The target is HMA domain-containing protein.

Target sequence: MQVQVEGMSCGHCVKAVTRAIIERDPNAKVNVDLGAGSVDVQSGLSAAEVSAAITEAGYTVRGTQT

Starting antibody Fv: VH: EVQLLESGGGLVQPGGSLRLSCAASGFTFSDDDMSWVRQAPGKGLEWVSSIWVGGSTTYYADSVKGRFTISRDNSKNTLYLQMNSLRAEDTAVYYCARDAFYIPDNPKYEGVWGQGTTVTVSS VL: QAVLTQPASLSASPGASASLTCTLRSGINVGYRYIYWYQQKPGSPPQYLLRYHSDSNKQQGSGVPSRFSGSKDASANAGILLISGLQSEDEADYYCMIYRILREVFGGGTKLTVL

This is the structural model for those sequences.
């Protein structure tokens, strides 16, 4: 799935988002594109669960695509 | 071998301050996230604070937020905990620990703990 | 509501097995989580034992005997530390931990007595 995310401006954002998803699914593969403001997630988590993880890390989710 | 050695504990009155230090050796300290975990006498483990590489990203337990400040000096391989406005409930052994968060492509994330330093807050 | 719940104590005989549980709060799915386990002997710091997600995704700590292993009970929403062939030196406090909201969350610990 791909998630559109506001507020990601630096390398710390990549780590925070990645850890927030991995702490919920250690098998997740996460790719953060700071330029596009997007996060690609391969996981057993639902879109709602991934969005919740990103929100808890302190970022705003704009939308998701499966 | 990875080693962590805490210091700076002692006896202090309520409202006082202490600064804990943790000397690191046997690994590239600047590459690793670090934490403080405490244990009150006869009690379980309580996470206190974490600091990421680079030193600008920090997290605190609600019980210490606003009173404690975690920091690091990568040139000295040293982790710090500045403890202000100390209370009786802060009485504990304070452990320095290397972050154990697992990332599949980096097997070095095995948790390592120091020996601890004792802080006693008492009138 | 505690995030991780461990029984306060457990007793078992030498040579037997002990099964230490770490129950996650409703709303946190044990199936998705790494469960980290630590041993603490009296007067000593905690020591890392292992982490467990699944049989294909786990790690034994350096120097930790193979008689220590992790598993999960999905119906109870619990992580499990299994210690087989109990020895007197296994008498210790055992803590589980997860990462949640970018924080470390510990269980209350279980005191294992080997009689």
């Amino acid at each position: 799935m791909q998630v559109q995310v506001e507020g990601m401006s630096c390398g710390h954002c990549v780590k925070a988002v990645t850890r927030a998803i991995i702490e919920r699914d250690p098998n997740a593969k996460v790719n953060v594109d700071l330029g596009a403001g997007s996060v690609d997630v391969q996981s057993g988590l639902s879109a709602a669960e991934v969005s919740a993880a990103i929100t808890e890390a302190g970022y705003t989710v704009r939308g998701t695509q499966t | 071998e990875v080693q962590l050695l805490e210091s700076g504990g002692g006896l202090v009155q309520p409202g006082g301050s202490l600064r804990l230090s943790c000397a690191a050796s046997g690994f590239t300290f600047s590459d690793d996230d670090m934490s403080w975990v405490r244990q009150a006498p006869g009690k379980g483990l309580e996470w206190v604070s974490s600091i990421w590489v680079g030193g600008s990203t920090t997290y605190y337990a609600d019980s210490v937020k606003g009173r404690f400040t975690i920091s690091r000096d990568n040139s000295k391989n040293t982790l710090y905990l500045q403890m202000n406005s100390l209370r009786a409930e802060d009485t504990a052994v304070y452990y320095c620990a290397r972050d154990a968060f697992y990332i599949p492509d980096n097997p070095k994330y095995e948790g390592v703990w120091g020996q601890g330093t004792t802080v006693t807050v008492s009138s | 509501q505690a995030v991780l719940t461990q029984p306060a104590s457990l007793s078992a005989s030498p040579g037997a097995s002990a099964s230490l549980t770490c129950t996650l709060r409703s709303g946190i799915n044990v199936g998705y989580r790494y469960i980290y386990w630590y041993q603490q002997k009296p007067g000593s710091p905690p020591q890392y034992l292992l982490r467990y997600h699944s049989d294909s995704n786990k790690q034994q700590g350096s120097g930790v005997p193979s008689r220590f292993s992790g598993s999960k009970d999905a119906s109870a929403n619990a992580g499990i530390l299994l210690i087989s062939g109990l020895q007197s030196e296994d008498e210790a406090d055992y803590y589980c931990m997860i990462y949640r909201i970018l924080r470390e969350v510990f269980g209350g610990g279980t005191k294992l007595t080997v009689l």

Every structure and binding outcome below is a prediction from a modeled interface, not a measurement.

## Variant 1

Heavy D99Q/P104Y (numbered sequentially along each chain) is predicted to roughly match the starting design. Heavy Gln99 keeps only a hydrogen bond to target Arg19, where Asp99 makes a salt bridge. Heavy Tyr104 trades proline's glancing contact with target Pro26 for a hydrogen bond to the target's Val30 backbone. Loss and gain may cancel, and neither replacement is kept.

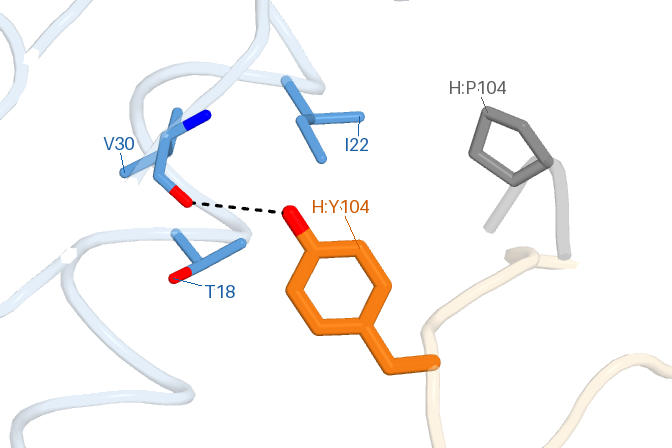
Heavy P104Y near target Thr18, Ile22 and Val30, with the old binder overlaid on the new pose, the old side chain gray, the new one orange and target residues blue. These views use one predicted model apiece and draw its polar contacts as dashes; the text goes by what most predictions agree on, which may be fewer bonds.

## Variant 2

Light Y32N/N57H is a predicted improvement on this target. Light Asn32 gives up tyrosine's contact with target Leu45, stays against Arg24 and hydrogen-bonds to Glu49. Light His57 preserves the hydrogen bond to target Asn27 and adds packing against Pro26 and Asn27. Elsewhere, heavy Tyr102 meets target Ile22, and light His53 bonds to the target's Arg24 backbone. Either replacement could be responsible, and both are carried forward.

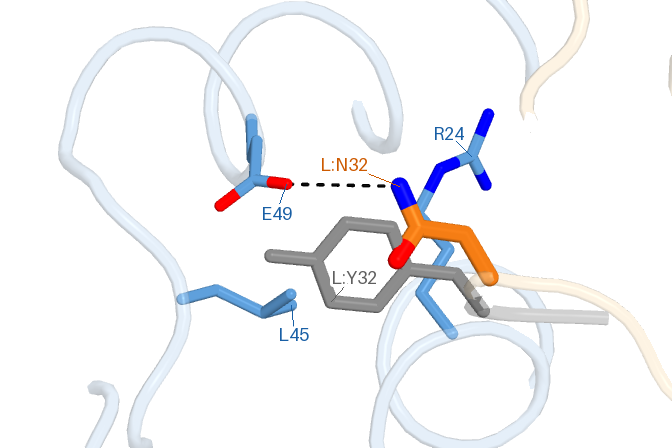
Light Y32N near target Arg24, Leu45 and Glu49, with the old binder overlaid on the new pose.

## Variant 3

For light N32E/L102W, the computed effect on binding is strongly unfavorable, and the pair is dropped. No reliable pose emerges, so the cause is uncertain. Light Asn32 bonds to target Glu49, which could repel a glutamate. Light Leu102 rests against target Ala16 and Arg19, where tryptophan may be too bulky.

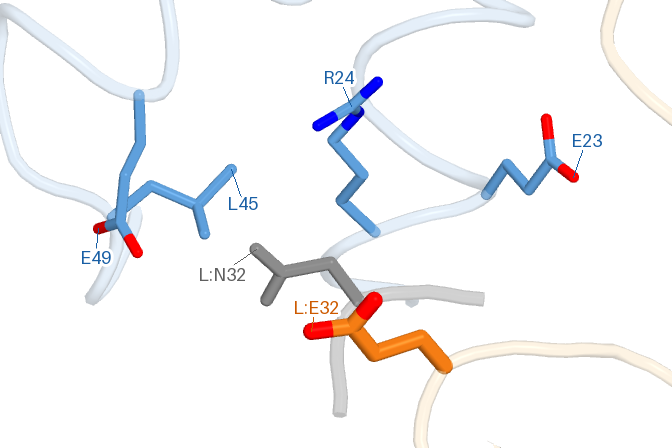
Light N32E with target Glu23, Arg24, Leu45 and Glu49.

## Variant 4

Light I101Y is predicted to be unfavorable for binding, so isoleucine stays. Light Ile101 lies against target Glu56, and a longer aromatic side chain may not fit there, although the variant cannot be placed with confidence.

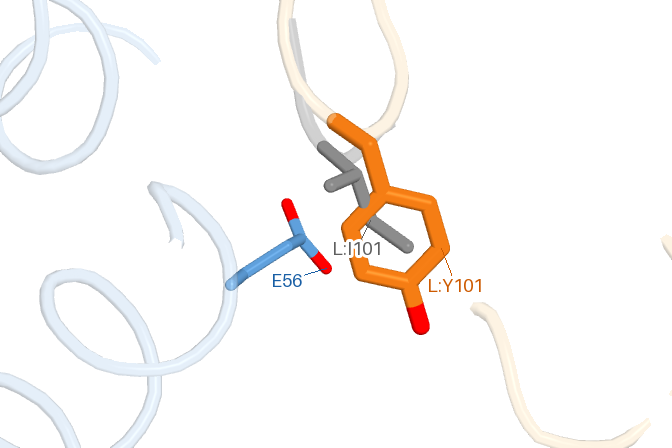
Light I101Y with target Glu56.

## Variant 5

Heavy F101L/light Y34N is predicted to fall far short of the best design so far and is set aside. Heavy Phe101 contacts target Arg19, while light Tyr34 covers target Glu23 and Pro26. Removing both rings plausibly costs packing surface, but the new pose is uncertain and the two effects cannot be separated.

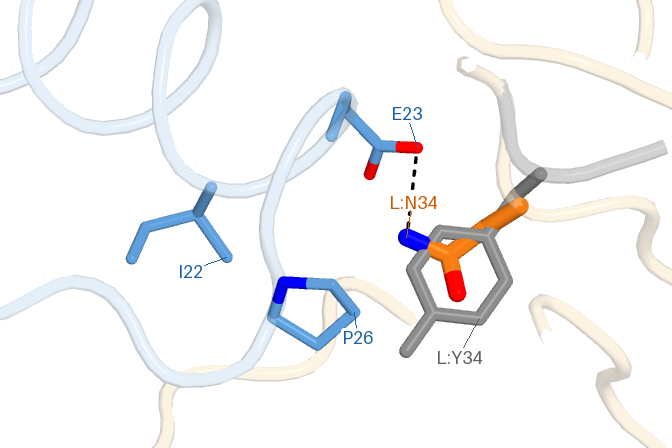
Light Y34N with target Ile22, Glu23 and Pro26.

## Variant 6

Heavy D33W/W52Y is modeled as a large impairment and is rejected. Heavy Asp33 forms a salt bridge with target Lys15, and heavy Trp52 sits against target Lys15 and Ala16. The variant has no dependable pose, but losing a charge and reshaping the adjacent ring could each disturb this patch.

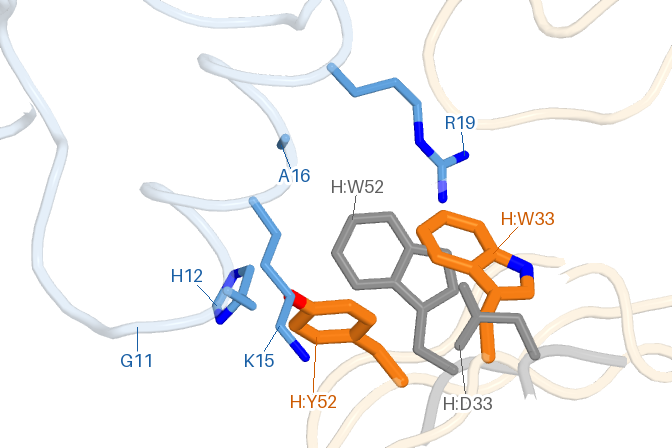
Heavy D33W/W52Y with target His12, Lys15, Ala16 and Arg19.

## Variant 7

For heavy D33M/T57L, the expected effect on binding is strongly unfavorable, and neither replacement is kept. Methionine cannot reproduce the salt bridge from heavy Asp33 to target Lys15. Heavy Thr57 only grazes target His12, making the lost charge the likelier cause, though a paired change with an unresolved pose cannot establish this.

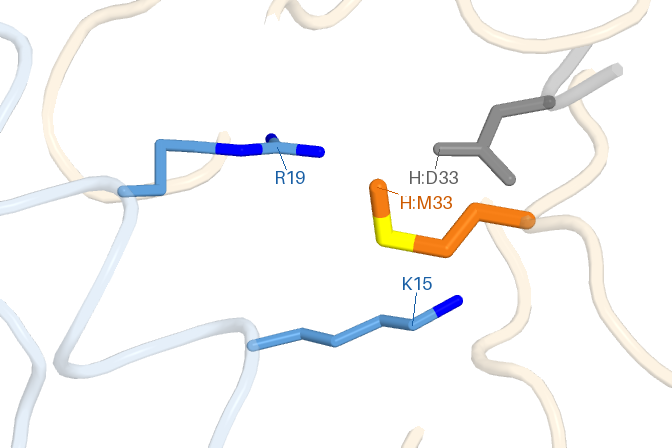
Heavy D33M with target Lys15 and Arg19.

## Variant 8

Light Y34R is predicted to be about neutral for binding. Light Arg34 retains the backbone hydrogen bond to target Glu23, adds a salt bridge to it and bonds to the target's Ile22 backbone. However, the ring's packing against target Glu23 and Pro26 disappears, as does heavy Tyr102's contact with target Ile22. Polar gains seem to offset packing losses, and tyrosine stays.

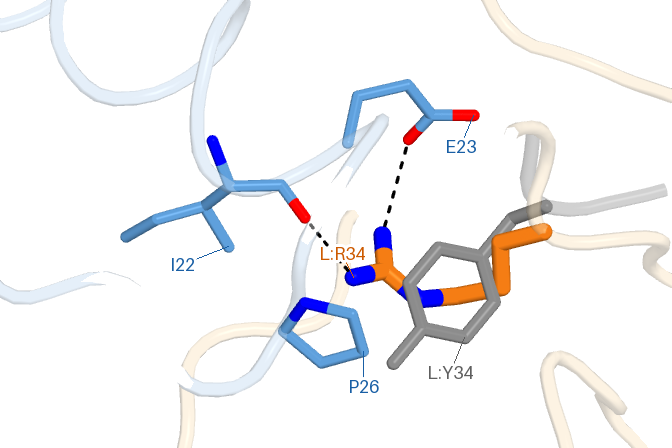
Light Y34R with target Ile22, Glu23 and Pro26.

## Variant 9

Light N32P/I101P is predicted to underperform the best design so far by a wide margin and is discarded. Light Asn32 contacts target Arg24 and Glu49, and light Ile101 contacts target Glu56. Proline restricts the backbone and removes its amide hydrogen, so either loop may distort, but there is no trustworthy pose to show it.

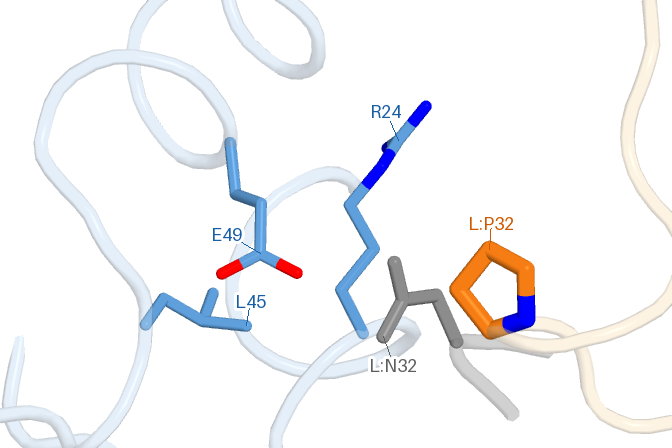
Light N32P with target Arg24, Leu45 and Glu49.

## Variant 10

Light Y34F is a large predicted improvement and is carried forward. Like tyrosine, light Phe34 lies against target Glu23 and Pro26 and makes a backbone hydrogen bond to Glu23, so the contacts do not explain the gain. One possibility is that phenylalanine keeps the useful ring while avoiding the cost of burying a hydroxyl group.

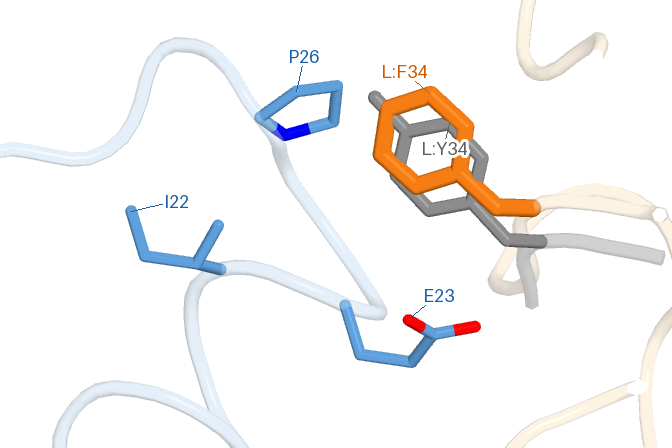
Light Y34F with target Ile22, Glu23 and Pro26.

## Variant 11

For light N32R, the computed effect is favorable for binding, and the replacement is kept. In the model containing light Phe34, light Asn32 contacts only target Arg24. Arginine retains that contact, extends to target Leu45 and forms a salt bridge with Glu49. Its long hydrocarbon stem and charged tip appear to combine the reach of the original tyrosine with a complement to the target's acid.

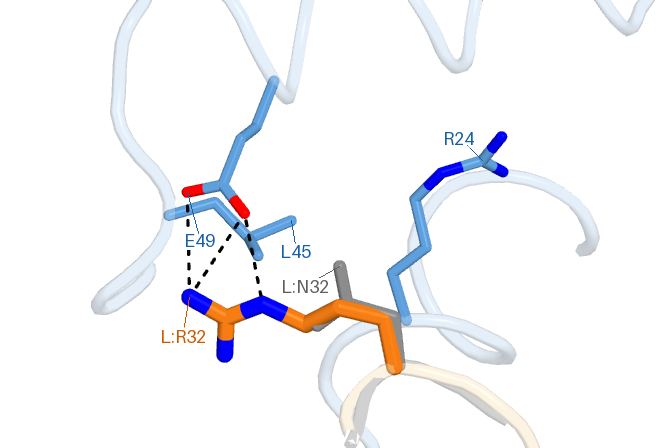
Light N32R with target Arg24, Leu45 and Glu49.

## Variant 12

Heavy F101K is predicted to be unfavorable for binding and is not adopted. Heavy Phe101 spans target Arg19 and Glu23, whereas lysine touches only Arg19 and brings a like charge close to it, probably causing repulsion. Heavy Trp52 also loses target His12, and light His53 loses its bond to the target's Glu23 backbone. New contacts from light Tyr36 and Leu102 apparently do not compensate.

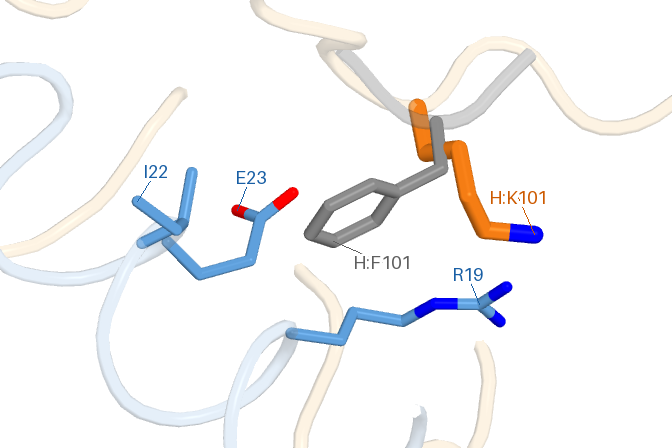
Heavy F101K with target Arg19, Ile22 and Glu23.

## Variant 13

Light Y99R is predicted to trail far behind the best design so far, so tyrosine remains. Light Tyr99 hardly reaches target Glu23, while arginine settles against it. Yet heavy Asp99 loses its salt bridge to target Arg19, and heavy Phe101 loses contact with target Glu23. The new contact seems to come at the expense of more valuable neighbors.

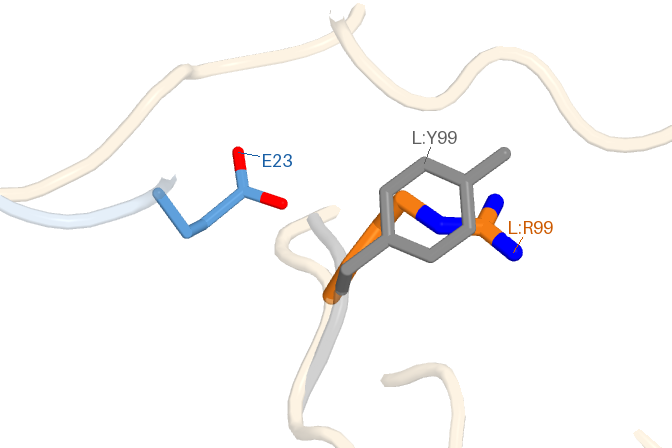
Light Y99R with target Glu23.

## Variant 14

Heavy D33W alone is a large computed impairment and is rejected. Heavy Asp33 here forms salt bridges with target Lys15 and Arg19, whereas tryptophan merely leans on Arg19. Light Tyr36 gains a hydrogen bond to target Glu23 without rescuing the variant. Together with both earlier pairs that remove this aspartate, the result suggests that its negative charge matters.

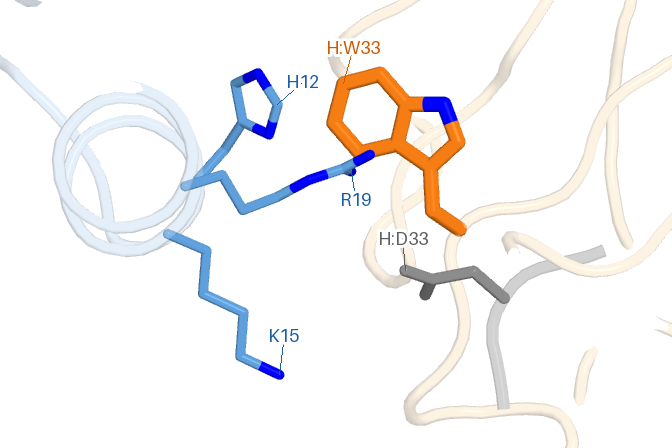
Heavy D33W with target His12, Lys15 and Arg19.

## Variant 15

For heavy Y102S, the predicted effect is unfavorable for binding, and tyrosine is retained. Heavy Tyr102 covers target Ile22 and Pro26, while serine, probably too short, makes no lasting contact. Heavy Pro104 also leaves target Ile22, and light His53 loses its bond to the target's Glu23 backbone. Added packing by heavy Ile103 and light Tyr99 around target Arg19 appears insufficient.

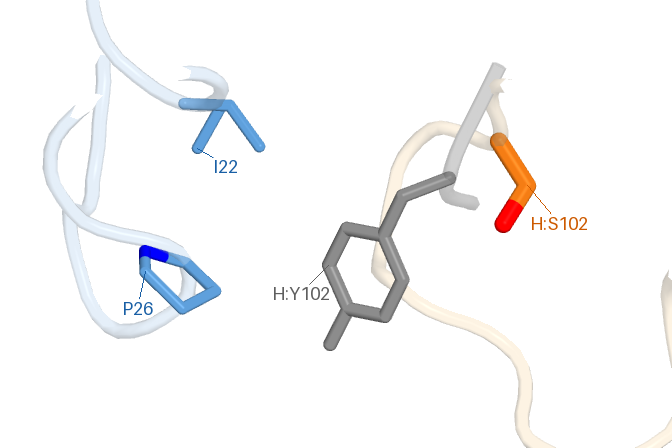
Heavy Y102S with target Ile22 and Pro26.

## Variant 16

Light H53R is expected to be strongly unfavorable for binding and is dropped. Light His53 hydrogen-bonds to the backbone of target Glu23 and Arg24 and rests against Pro26. Arginine may be too long to reproduce this close arrangement, though its pose is too uncertain to tell.

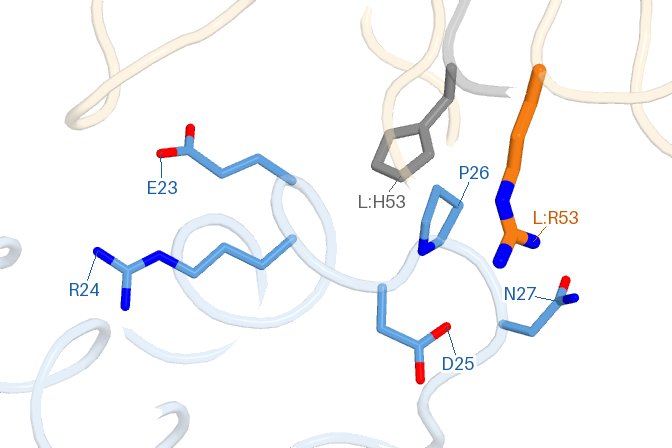
Light H53R with target Glu23, Arg24, Asp25, Pro26 and Asn27.

## What the predictions favor

The best design overall carries light Y32R/Y34F/N57H. Its interface is modeled with confidence, and it is predicted to bind far better than the starting design.

Final sequence: VH: EVQLLESGGGLVQPGGSLRLSCAASGFTFSDDDMSWVRQAPGKGLEWVSSIWVGGSTTYYADSVKGRFTISRDNSKNTLYLQMNSLRAEDTAVYYCARDAFYIPDNPKYEGVWGQGTTVTVSS VL: QAVLTQPASLSASPGASASLTCTLRSGINVGRRFIYWYQQKPGSPPQYLLRYHSDSHKQQGSGVPSRFSGSKDASANAGILLISGLQSEDEADYYCMIYRILREVFGGGTKLTVL

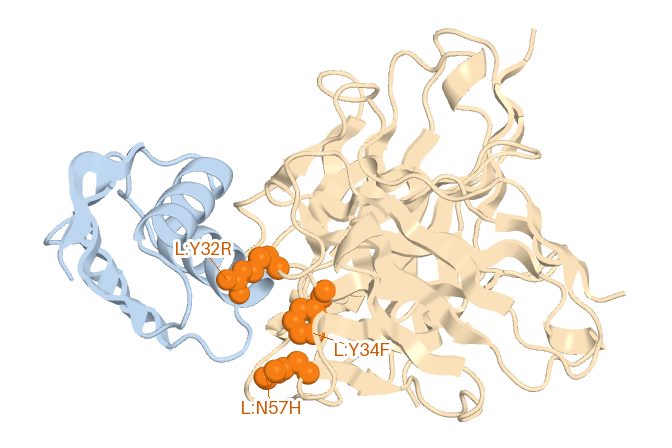
The whole final complex, with the target pale blue, the binder pale orange and side chains that differ from the start as orange spheres.

On the heavy chain, the predictions favor acids facing the target's basic helix surface: Asp33 for target Lys15 and Arg19 and, less decisively, Asp99 for Arg19. They also favor aromatic packing, with heavy Phe101 against target Arg19 and Glu23 and heavy Tyr102 against target Ile22 and Pro26. Heavy Trp52 covers target His12, Lys15 and Ala16, though it is never varied alone.

On the light chain, they favor a long, positive side chain at position 32 for target Glu49, a ring without a hydroxyl at 34 for target Glu23 and Pro26, histidine at 53 for the target backbone, and isoleucine at 101 against target Glu56. Light His57 appears to suit target Pro26 and Asn27, but its support comes from a paired change.

The predictions discourage removing the charge of heavy Asp33, placing lysine at heavy 101 beside target Arg19, shrinking heavy Tyr102, enlarging light Ile101, and introducing arginine at light 53 or 99. Added charge fares best where it meets an opposite charge and leaves the surrounding contacts intact.